# Mutating a minibinder against the Cetobacterium 10 kDa chaperonin

The target is the 10 kDa chaperonin from Cetobacterium, or possibly one domain of it.

Target sequence: MKIKPIGKRVLVKTINLEEKTSTGIILIQNNEEKNYRIGEIISLSTDSEVNSLFSINDKVIFSKKSGVKINDSSKEQILLNLEEIFGIIEE

Starting binder sequence: SEKTKEKFIKRFFEFREMVMKENKKELEKLKKNDPKKYEEKVKKLFQEALKLLLVILRRLKKANS

Predicted structure:
């Protein structure tokens, strides 16, 4: 089932971001002890503001308590409002 | 827009506060035991959070040009 966000929303899948270099982002991990999560955008609404800021495959960081969780049997997906996103992670 | 920029600046501070709170125990220990490493860690946490904000501000600037 594919979900298309509407309004100021994006759909992400949760990911683990591993440090690849000695200078990588060390404060960012997707685990139970942190109050934030990292997701990879898999779908965007047609909203112009959303599309000006985000693209498919962007990695975003957001509060663990934010968003609507869409758990099926295989993957955790989270529907986020633009206002629930703290920032974008660029490599 | 200016309102969008202000919202993300506010979120930067909210994120920074959350990160400082999560690291509170470790930071208090470092502050007592090794103040130099404490300051380095605080600076690094700030710089990492700032990187997130700067990406958004750059994209907002591009959208407005």
């Amino acid at each position: 089932m594919k979900i298309k966000p509407i309004g100021k929303r994006v759909l992400v899948k949760t990911i683990n971001l591993e440090e690849k270099t000695s200078t990588g982002i060390i404060l960012i991990q997707n685990n139970e002890e942190k109050n934030y999560r990292i997701g990879e955008i898999i779908s965007l609404s047609t909203d112009s503001e959303v599309n000006s800021l985000f693209s498919i495959n962007d990695k975003v960081i957001f509060s663990k308590k934010s968003g609507v969780k869409i758990n099926d049997s295989s993957k955790e997906q989270i529907l986020l409002n633009l206002e629930e996103i703290f920032g974008i992670i660029e490599e | 827009s200016e309102k969008t920029k202000e919202k993300f600046i506010k979120r930067f501070f909210e994120f920074r506060e959350m990160v400082m709170k999560e690291n509170k125990k470790e930071l208090e220990k470092l502050k007592k035991n090794d103040p130099k490493k404490y300051e380095e860690k605080v600076k690094k946490l700030f710089q990492e959070a700032l990187k997130l904000l700067l990406v958004i501000l750059r994209r907002l600037k591009k959208a407005n040009s």

Every structure and outcome described here is a computed prediction, and none comes from measurement.

## 1. F15L, M18I and L52P

On the binder's first helix, F15 touches target L27, Y36, I61 and F86, and M18 touches target N35, Y36 and F86. On the second, L52 lies against target I61, G87 and I89.

Predicted affinity increases, and this variant becomes the baseline. L15 keeps target I61 and F86, and I18 keeps N35 and F86. P52 retains target I61 and G87 and adds a backbone hydrogen bond with I88. Binder E14 gains target F86 and I56 gains F54, while contacts with target I25 and I26 fade. More compact side chains may let the helices settle closer, but no mutation can be credited alone.

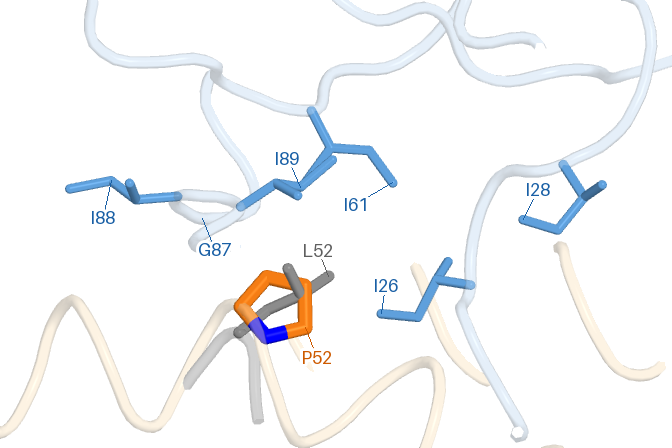
L52P near target I61, G87 and I88, with the old side chain in gray, the new one in orange and target residues in blue. Here and below, any dashes link polar atoms that lie close in one sampled model; the text counts only contacts that most of the models share.

## 2. E14V and E22Y

Binder E14 rests against target F86, while E22 touches target K34 and hydrogen-bonds to the backbone and side chain of N35.

The variant scores far below the baseline and cannot be placed reliably on the target. A bulky tyrosine may be unable to reproduce the carboxylate's bonds, although E14V could also be responsible.

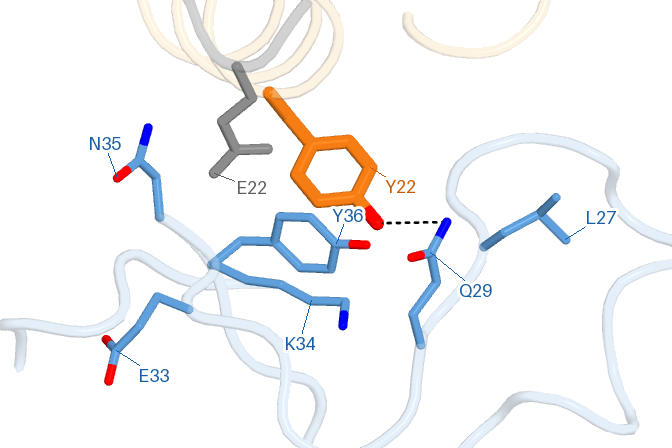
E22Y beside target K34, N35 and Y36.

## 3. E48I and I56W

Binder E48 only grazes target G24, I25 and I26, whereas I56 sits against target F54, G87 and I88.

This variant is expected to be a much weaker binder. I48 finds no lasting partner, and W56 spreads onto target L53, I85 and F86. Meanwhile, binder T4 loses its hydrogen bond to target E49, F8 its contact with L53, and R11 its bond to the E83 backbone. The large indole may gain its contacts by displacing the first helix.

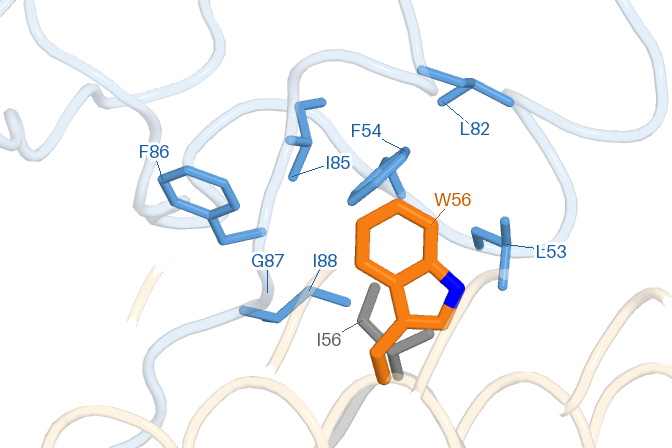
I56W among target L53, F54, I85, F86 and I88.

## 4. L15F and P52F

Binder L15 contacts target I61 and F86. P52 contacts target I61 and G87 and bonds to the I88 backbone.

The variant is inferior by the score. F15 regains target Y36, and F52 keeps the backbone bond while reaching target I26, I88 and I89, but binder I56 loses target F54. The backbone bond therefore does not require proline, and the rings may be too bulky for the best fit.

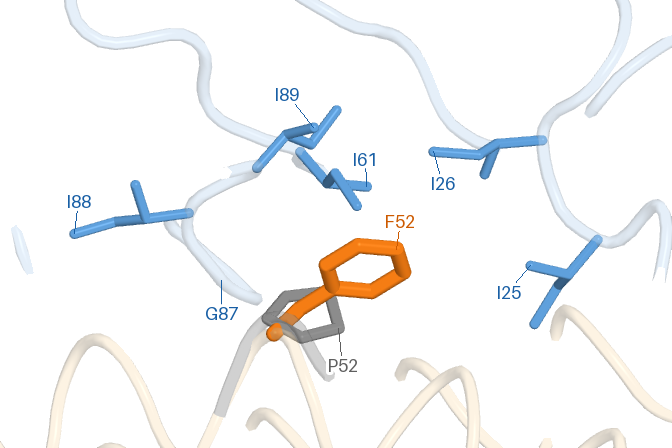
P52F with target I26, I61, G87, I88 and I89.

## 5. K44E, E48Y and I56Y

Binder K44 and E48 lie at the fringe of the target's T23 to I26 loop, and I56 touches target F54, G87 and I88.

Predicted affinity decreases sharply. E44 stays peripheral, Y48 meets target L27 and hydrogen-bonds to Y36, and Y56 trades target G87 for L53. Binder T4, F8 and R11 lose the same interactions as in variant 3. The repetition suggests that an aromatic ring at 56 disturbs the first helix, though both variants also replace E48.

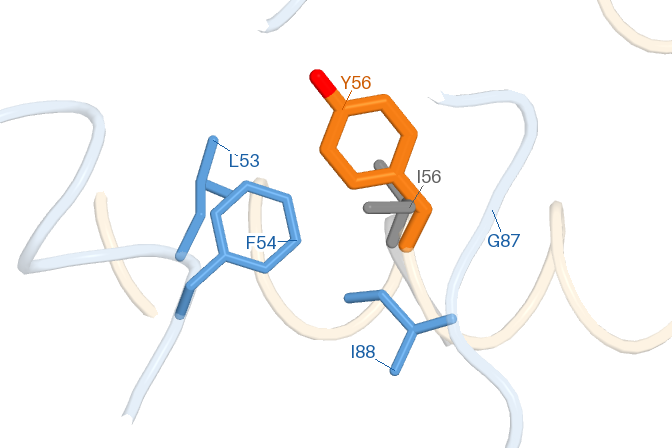
I56Y against target L53, F54, G87 and I88.

## 6. F8I, R11T and L15M

Binder F8 touches target L53, and L15 touches target I61 and F86. R11 lies along target E83 and F86, hydrogen-bonding to the E83 backbone.

The variant scores far below the baseline. M15 preserves the leucine's contacts, but I8 has no stable partner and T11 keeps only target F86. The shorter side chains probably cannot span the gap, and a new bond from the binder's S1 backbone to target E49 does not compensate.

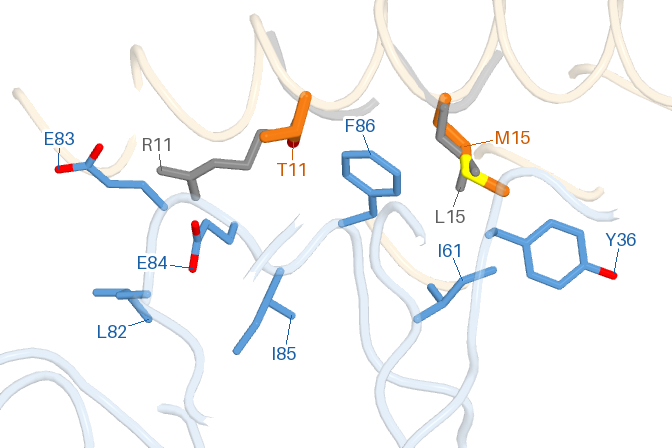
R11T and L15M near target I61, E83 and F86.

## 7. V55K and R59E

Binder V55 contacts target I88 and E90. R59 forms salt bridges with target D58 and E90, bonds to the L53 backbone and leans on L53 and I88.

A much weaker binder is expected, and its position on the target is uncertain. Charge reversal is a plausible cause, since glutamate at 59 would face the acidic groups that arginine attracts. V55K may add to the damage.

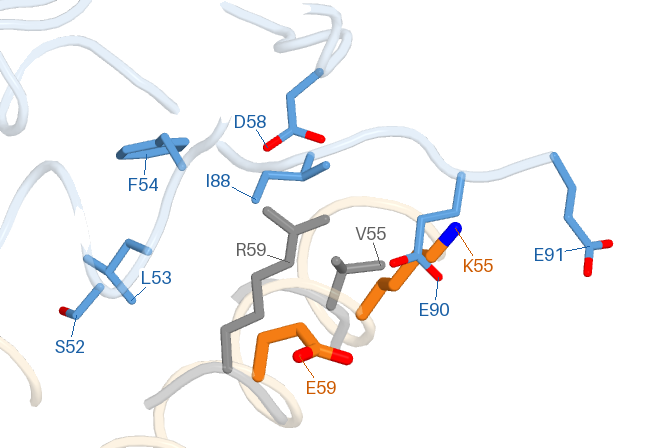
R59E and V55K, laid onto the earlier design's pose, near target L53, D58, I88 and E90.

## 8. T4K, L15V and E22Y

Binder T4 hydrogen-bonds to target E49, L15 touches target I61 and F86, and E22 engages target K34 and N35.

The variant is far inferior by the score, and no dependable complex emerges. This echoes variant 2 and raises suspicion of E22Y, without isolating it.

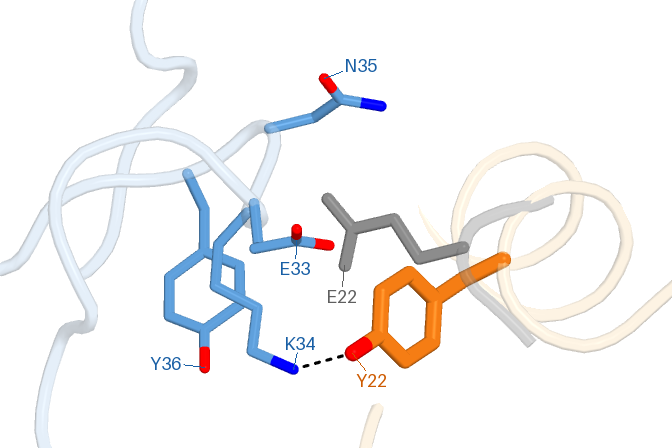
E22Y next to target E33, K34, N35 and Y36.

## 9. R11H and V19W

Binder R11 contacts target E83 and F86 and bonds to the E83 backbone. V19 has no consistent target partner.

Predicted affinity decreases. Yet H11 keeps the arginine's interactions, and W19 reaches target I25, I26, Y36 and I61. The contacts do not explain the decline.

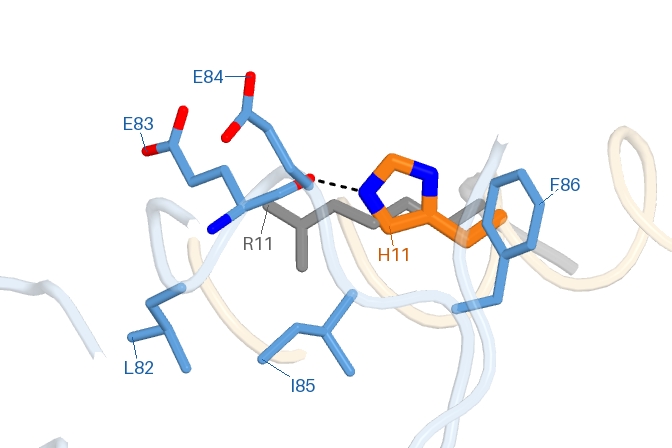
R11H alongside target E83 and F86.

## 10. L15M, R59Q and L60G

Binder L15 touches target I61 and F86. R59 and L60 both meet target L53, and R59 also pairs with target D58 and E90.

The variant scores far below the baseline, with no well-defined binding mode. Glutamine cannot form salt bridges, while glycine removes a nonpolar side chain and tends to destabilize helices. Either could loosen this end of the interface.

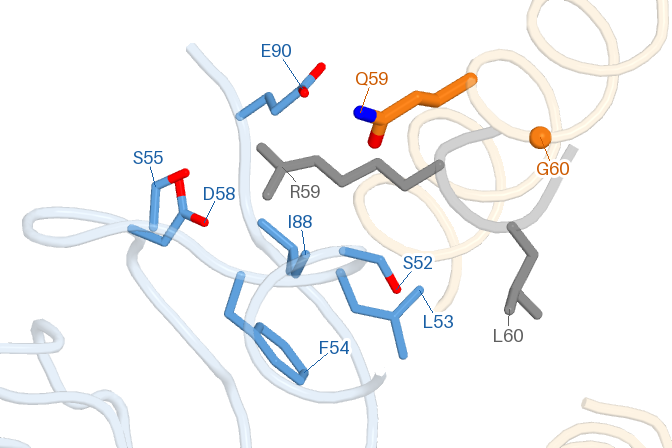
R59Q and L60G, superimposed on the earlier design's pose, with target L53, D58 and E90.

## 11. R11K, E48Q and P52A

Binder R11 bonds to the target E83 backbone, E48 brushes target G24 to I26, and P52 fits against target I61 and G87.

Predicted affinity decreases greatly, and the binder's placement becomes unreliable. The first two mutations are chemically conservative, so losing the proline ring is a reasonable but unproven explanation.

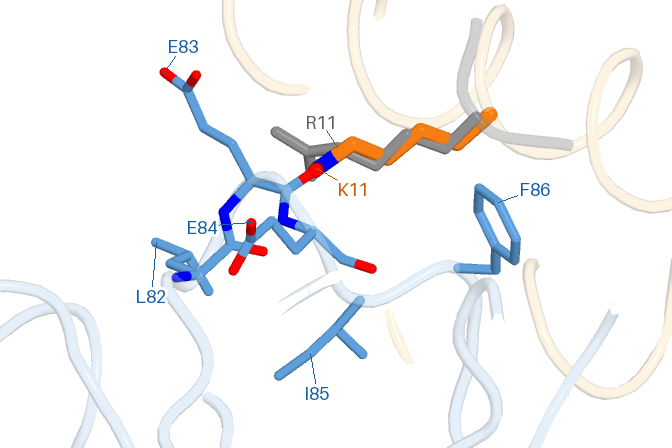
R11K near target L82, E83 and F86.

## 12. F8P, V55L and A63G

Binder F8 contacts target L53, V55 contacts target I88 and E90, and A63 scarcely reaches target S52.

This variant is expected to be a far weaker binder, and it has no clear docking position. Proline within the first helix and glycine near the end of the second may weaken the fold. The effect of V55L cannot be separated from theirs.

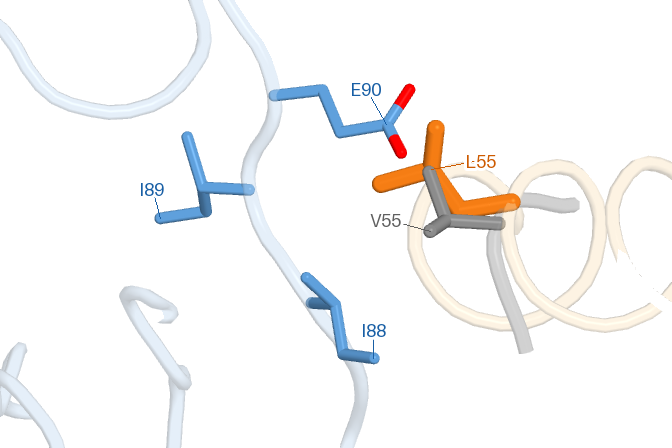
V55L, laid onto the earlier design's pose, beside target I88, I89 and E90.

## 13. R11K and E22D

Binder R11 lies along target E83 and F86 and bonds to the E83 backbone. E22 touches target K34 and hydrogen-bonds to N35.

The variant is superior by the score and becomes the new baseline. K11 preserves the arginine's interactions. D22 keeps those of the glutamate, adds packing against target N35, and bonds through its own backbone to target N30. The shorter acid may draw this loop closer, though K11 could share the credit. Lysine is evidently tolerated, making it an unlikely sole cause of the decline in variant 11.

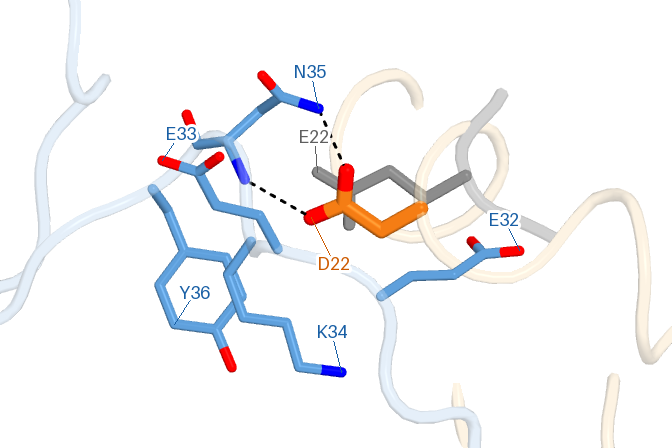
E22D with target E33, K34, N35 and Y36.

## 14. I18H and V19F

In the current baseline, binder I18 touches target N35, Y36 and F86, and V19 touches target I26.

The variant scores below the baseline. H18 loses target Y36, while F19 exchanges target I26 for Y36 and I61. Polar histidine may suit the aromatic patch less well than isoleucine, or a ring at 19 may be unfavorable, as variant 9 also hints.

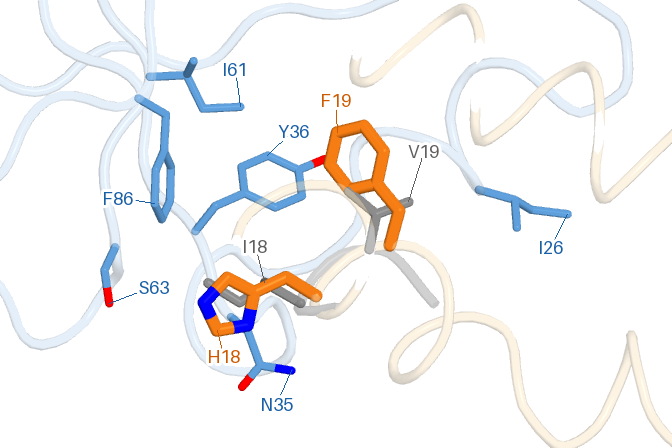
I18H and V19F among target I26, N35, Y36, I61 and F86.

## 15. P52A and V55T

Binder P52 touches target I61 and G87 and bonds to the I88 backbone. V55 rests on target I88 and E90.

Predicted affinity decreases steeply. T55 adds a hydrogen bond to target E90, and binder E48 gains target I25. A52 keeps the backbone bond but loses target I61, and binder F8 loses target L53. Alanine may be too small to fill the proline's place, which would also fit variant 11.

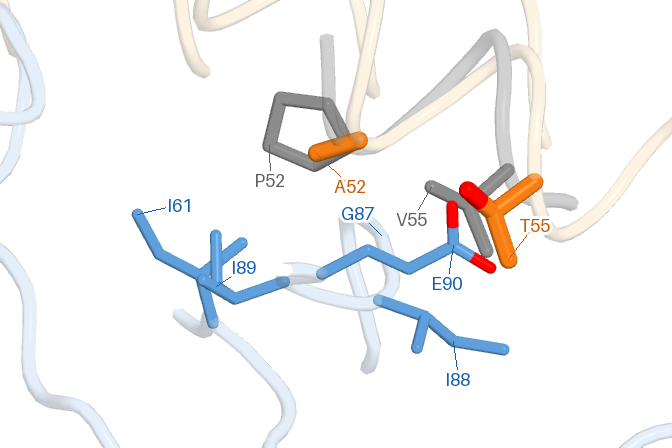
P52A and V55T near target I61, G87, I88 and E90.

## 16. E48Q and V55T

Binder E48 skims target G24 to I26, and V55 contacts target I88 and E90.

The variant scores about level with the baseline, which is retained. Q48 hydrogen-bonds to target Y36 and T55 to target E90, but binder R59 loses its salt bridge to E90, so gains and losses may cancel. Because V55T is tolerated here, P52A is the likelier liability in variant 15.

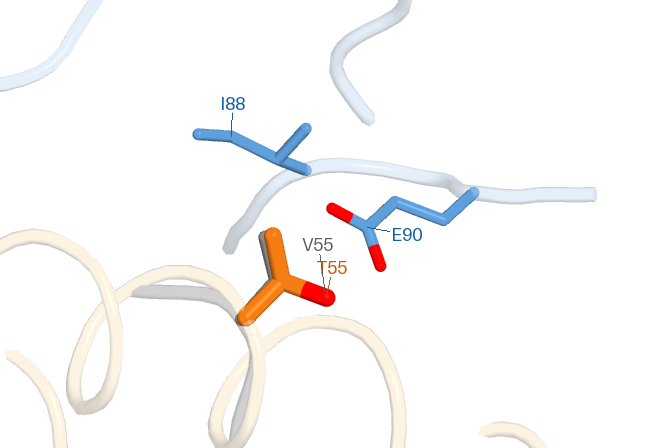
V55T beside target I88 and E90.

## 17. E48Y and K51M

Both binder residues make only glancing contact, E48 with target G24 to I26 and K51 with target T23 and I88.

The variant is far inferior by the score, and its bound arrangement is unresolved. Such faint original contacts offer little explanation, although E48Y also accompanies the large decline in variant 5.

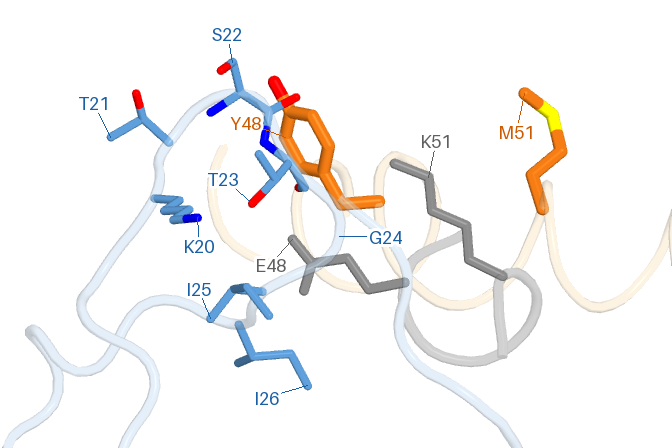
E48Y and K51M, overlaid on the earlier design's pose, by target T23, G24, I25 and I26.

## 18. K11V, E14Y and V55K

Binder K11 and E14 both touch target F86, and K11 bonds to the target E83 backbone. V55 meets target I88 and E90.

A much weaker binder is expected, with no trustworthy placement. Valine lacks lysine's reach and side-chain hydrogen-bond donor, which may matter. However, replacing E14 and introducing K55 also accompany earlier declines.

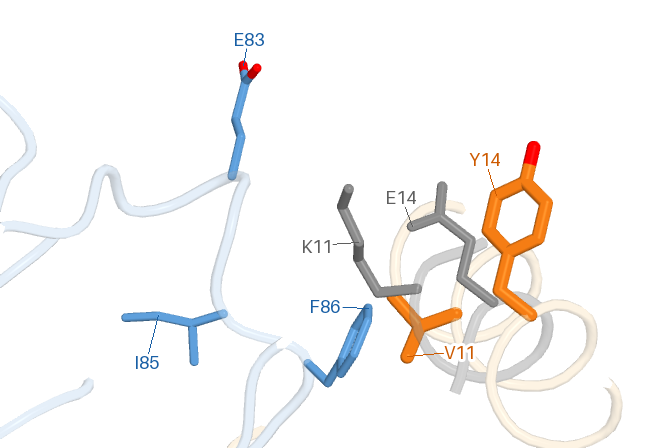
K11V and E14Y, laid onto the earlier design's pose, with target E83, I85 and F86.

## 19. E48Q, I56V and K61E

Binder E48 lightly touches target G24 to I26, I56 contacts target F54, G87 and I88, and K61 has no persistent partner.

Predicted affinity is essentially unchanged, and the baseline stays. Q48 again bonds to target Y36, V56 loses target F54, E61 remains unengaged, and binder F8 gains target F86. Position 56 appears to tolerate trimming better than added bulk.

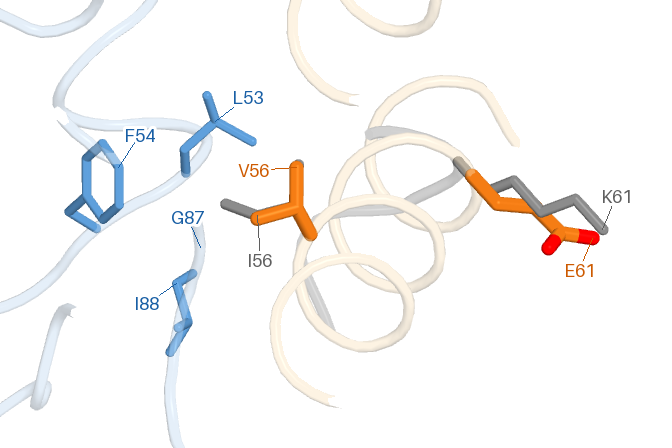
I56V and K61E, shown with target L53, F54, G87 and I88.

## What the target wants from a binder

The best design is variant 13, which carries R11K, F15L, M18I, E22D and L52P. It scores far above the starting design, and its interface is predicted with confidence.

Final binder sequence: SEKTKEKFIKKFFELREIVMKDNKKELEKLKKNDPKKYEEKVKKLFQEALKPLLVILRRLKKANS

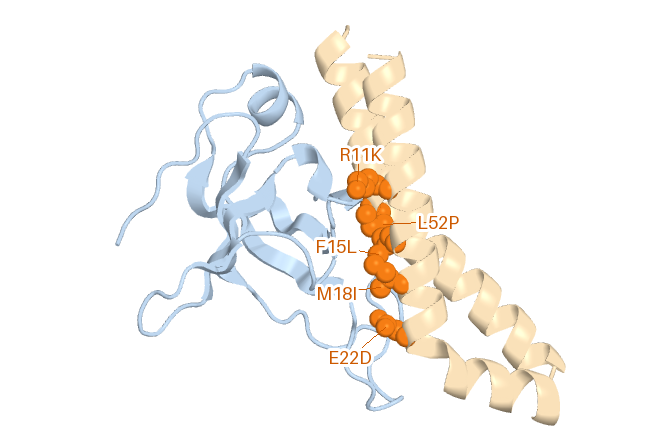
The final complex, with the target in pale blue, the binder in pale orange and side chains that differ from the start as orange spheres.

Since every variant combines mutations, preferences at single positions remain inferences. On the first helix, the predictions favor medium-sized aliphatic residues at 15 and 18, against the patch formed by target Y36, I61 and F86. They favor lysine or arginine at 11 to reach the target E83 backbone, and an acid at 22, aspartate in the best design, to engage target N35. Binder T4, K7 and F8 supply a hydrogen bond, a salt bridge and a nonpolar contact to target E49, E83 and L53, respectively.

On the second helix, they favor proline at 52 and small branched side chains at 55 and 56, close to the target strand at G87 and I88. Arginines at 58 and 59 complement target E90, with R59 also reaching target D58, while binder L60 covers target L53.

The predictions disfavor aromatic residues at binder positions 19, 22, 48, 52 and 56, alanine at 52, lysine at 55, short side chains at 11, loss of the positive charge at 59, and helix-breaking residues at 8 or 60. Overall, they favor a compact fit that keeps both helices engaged over larger side chains that merely touch more of the target.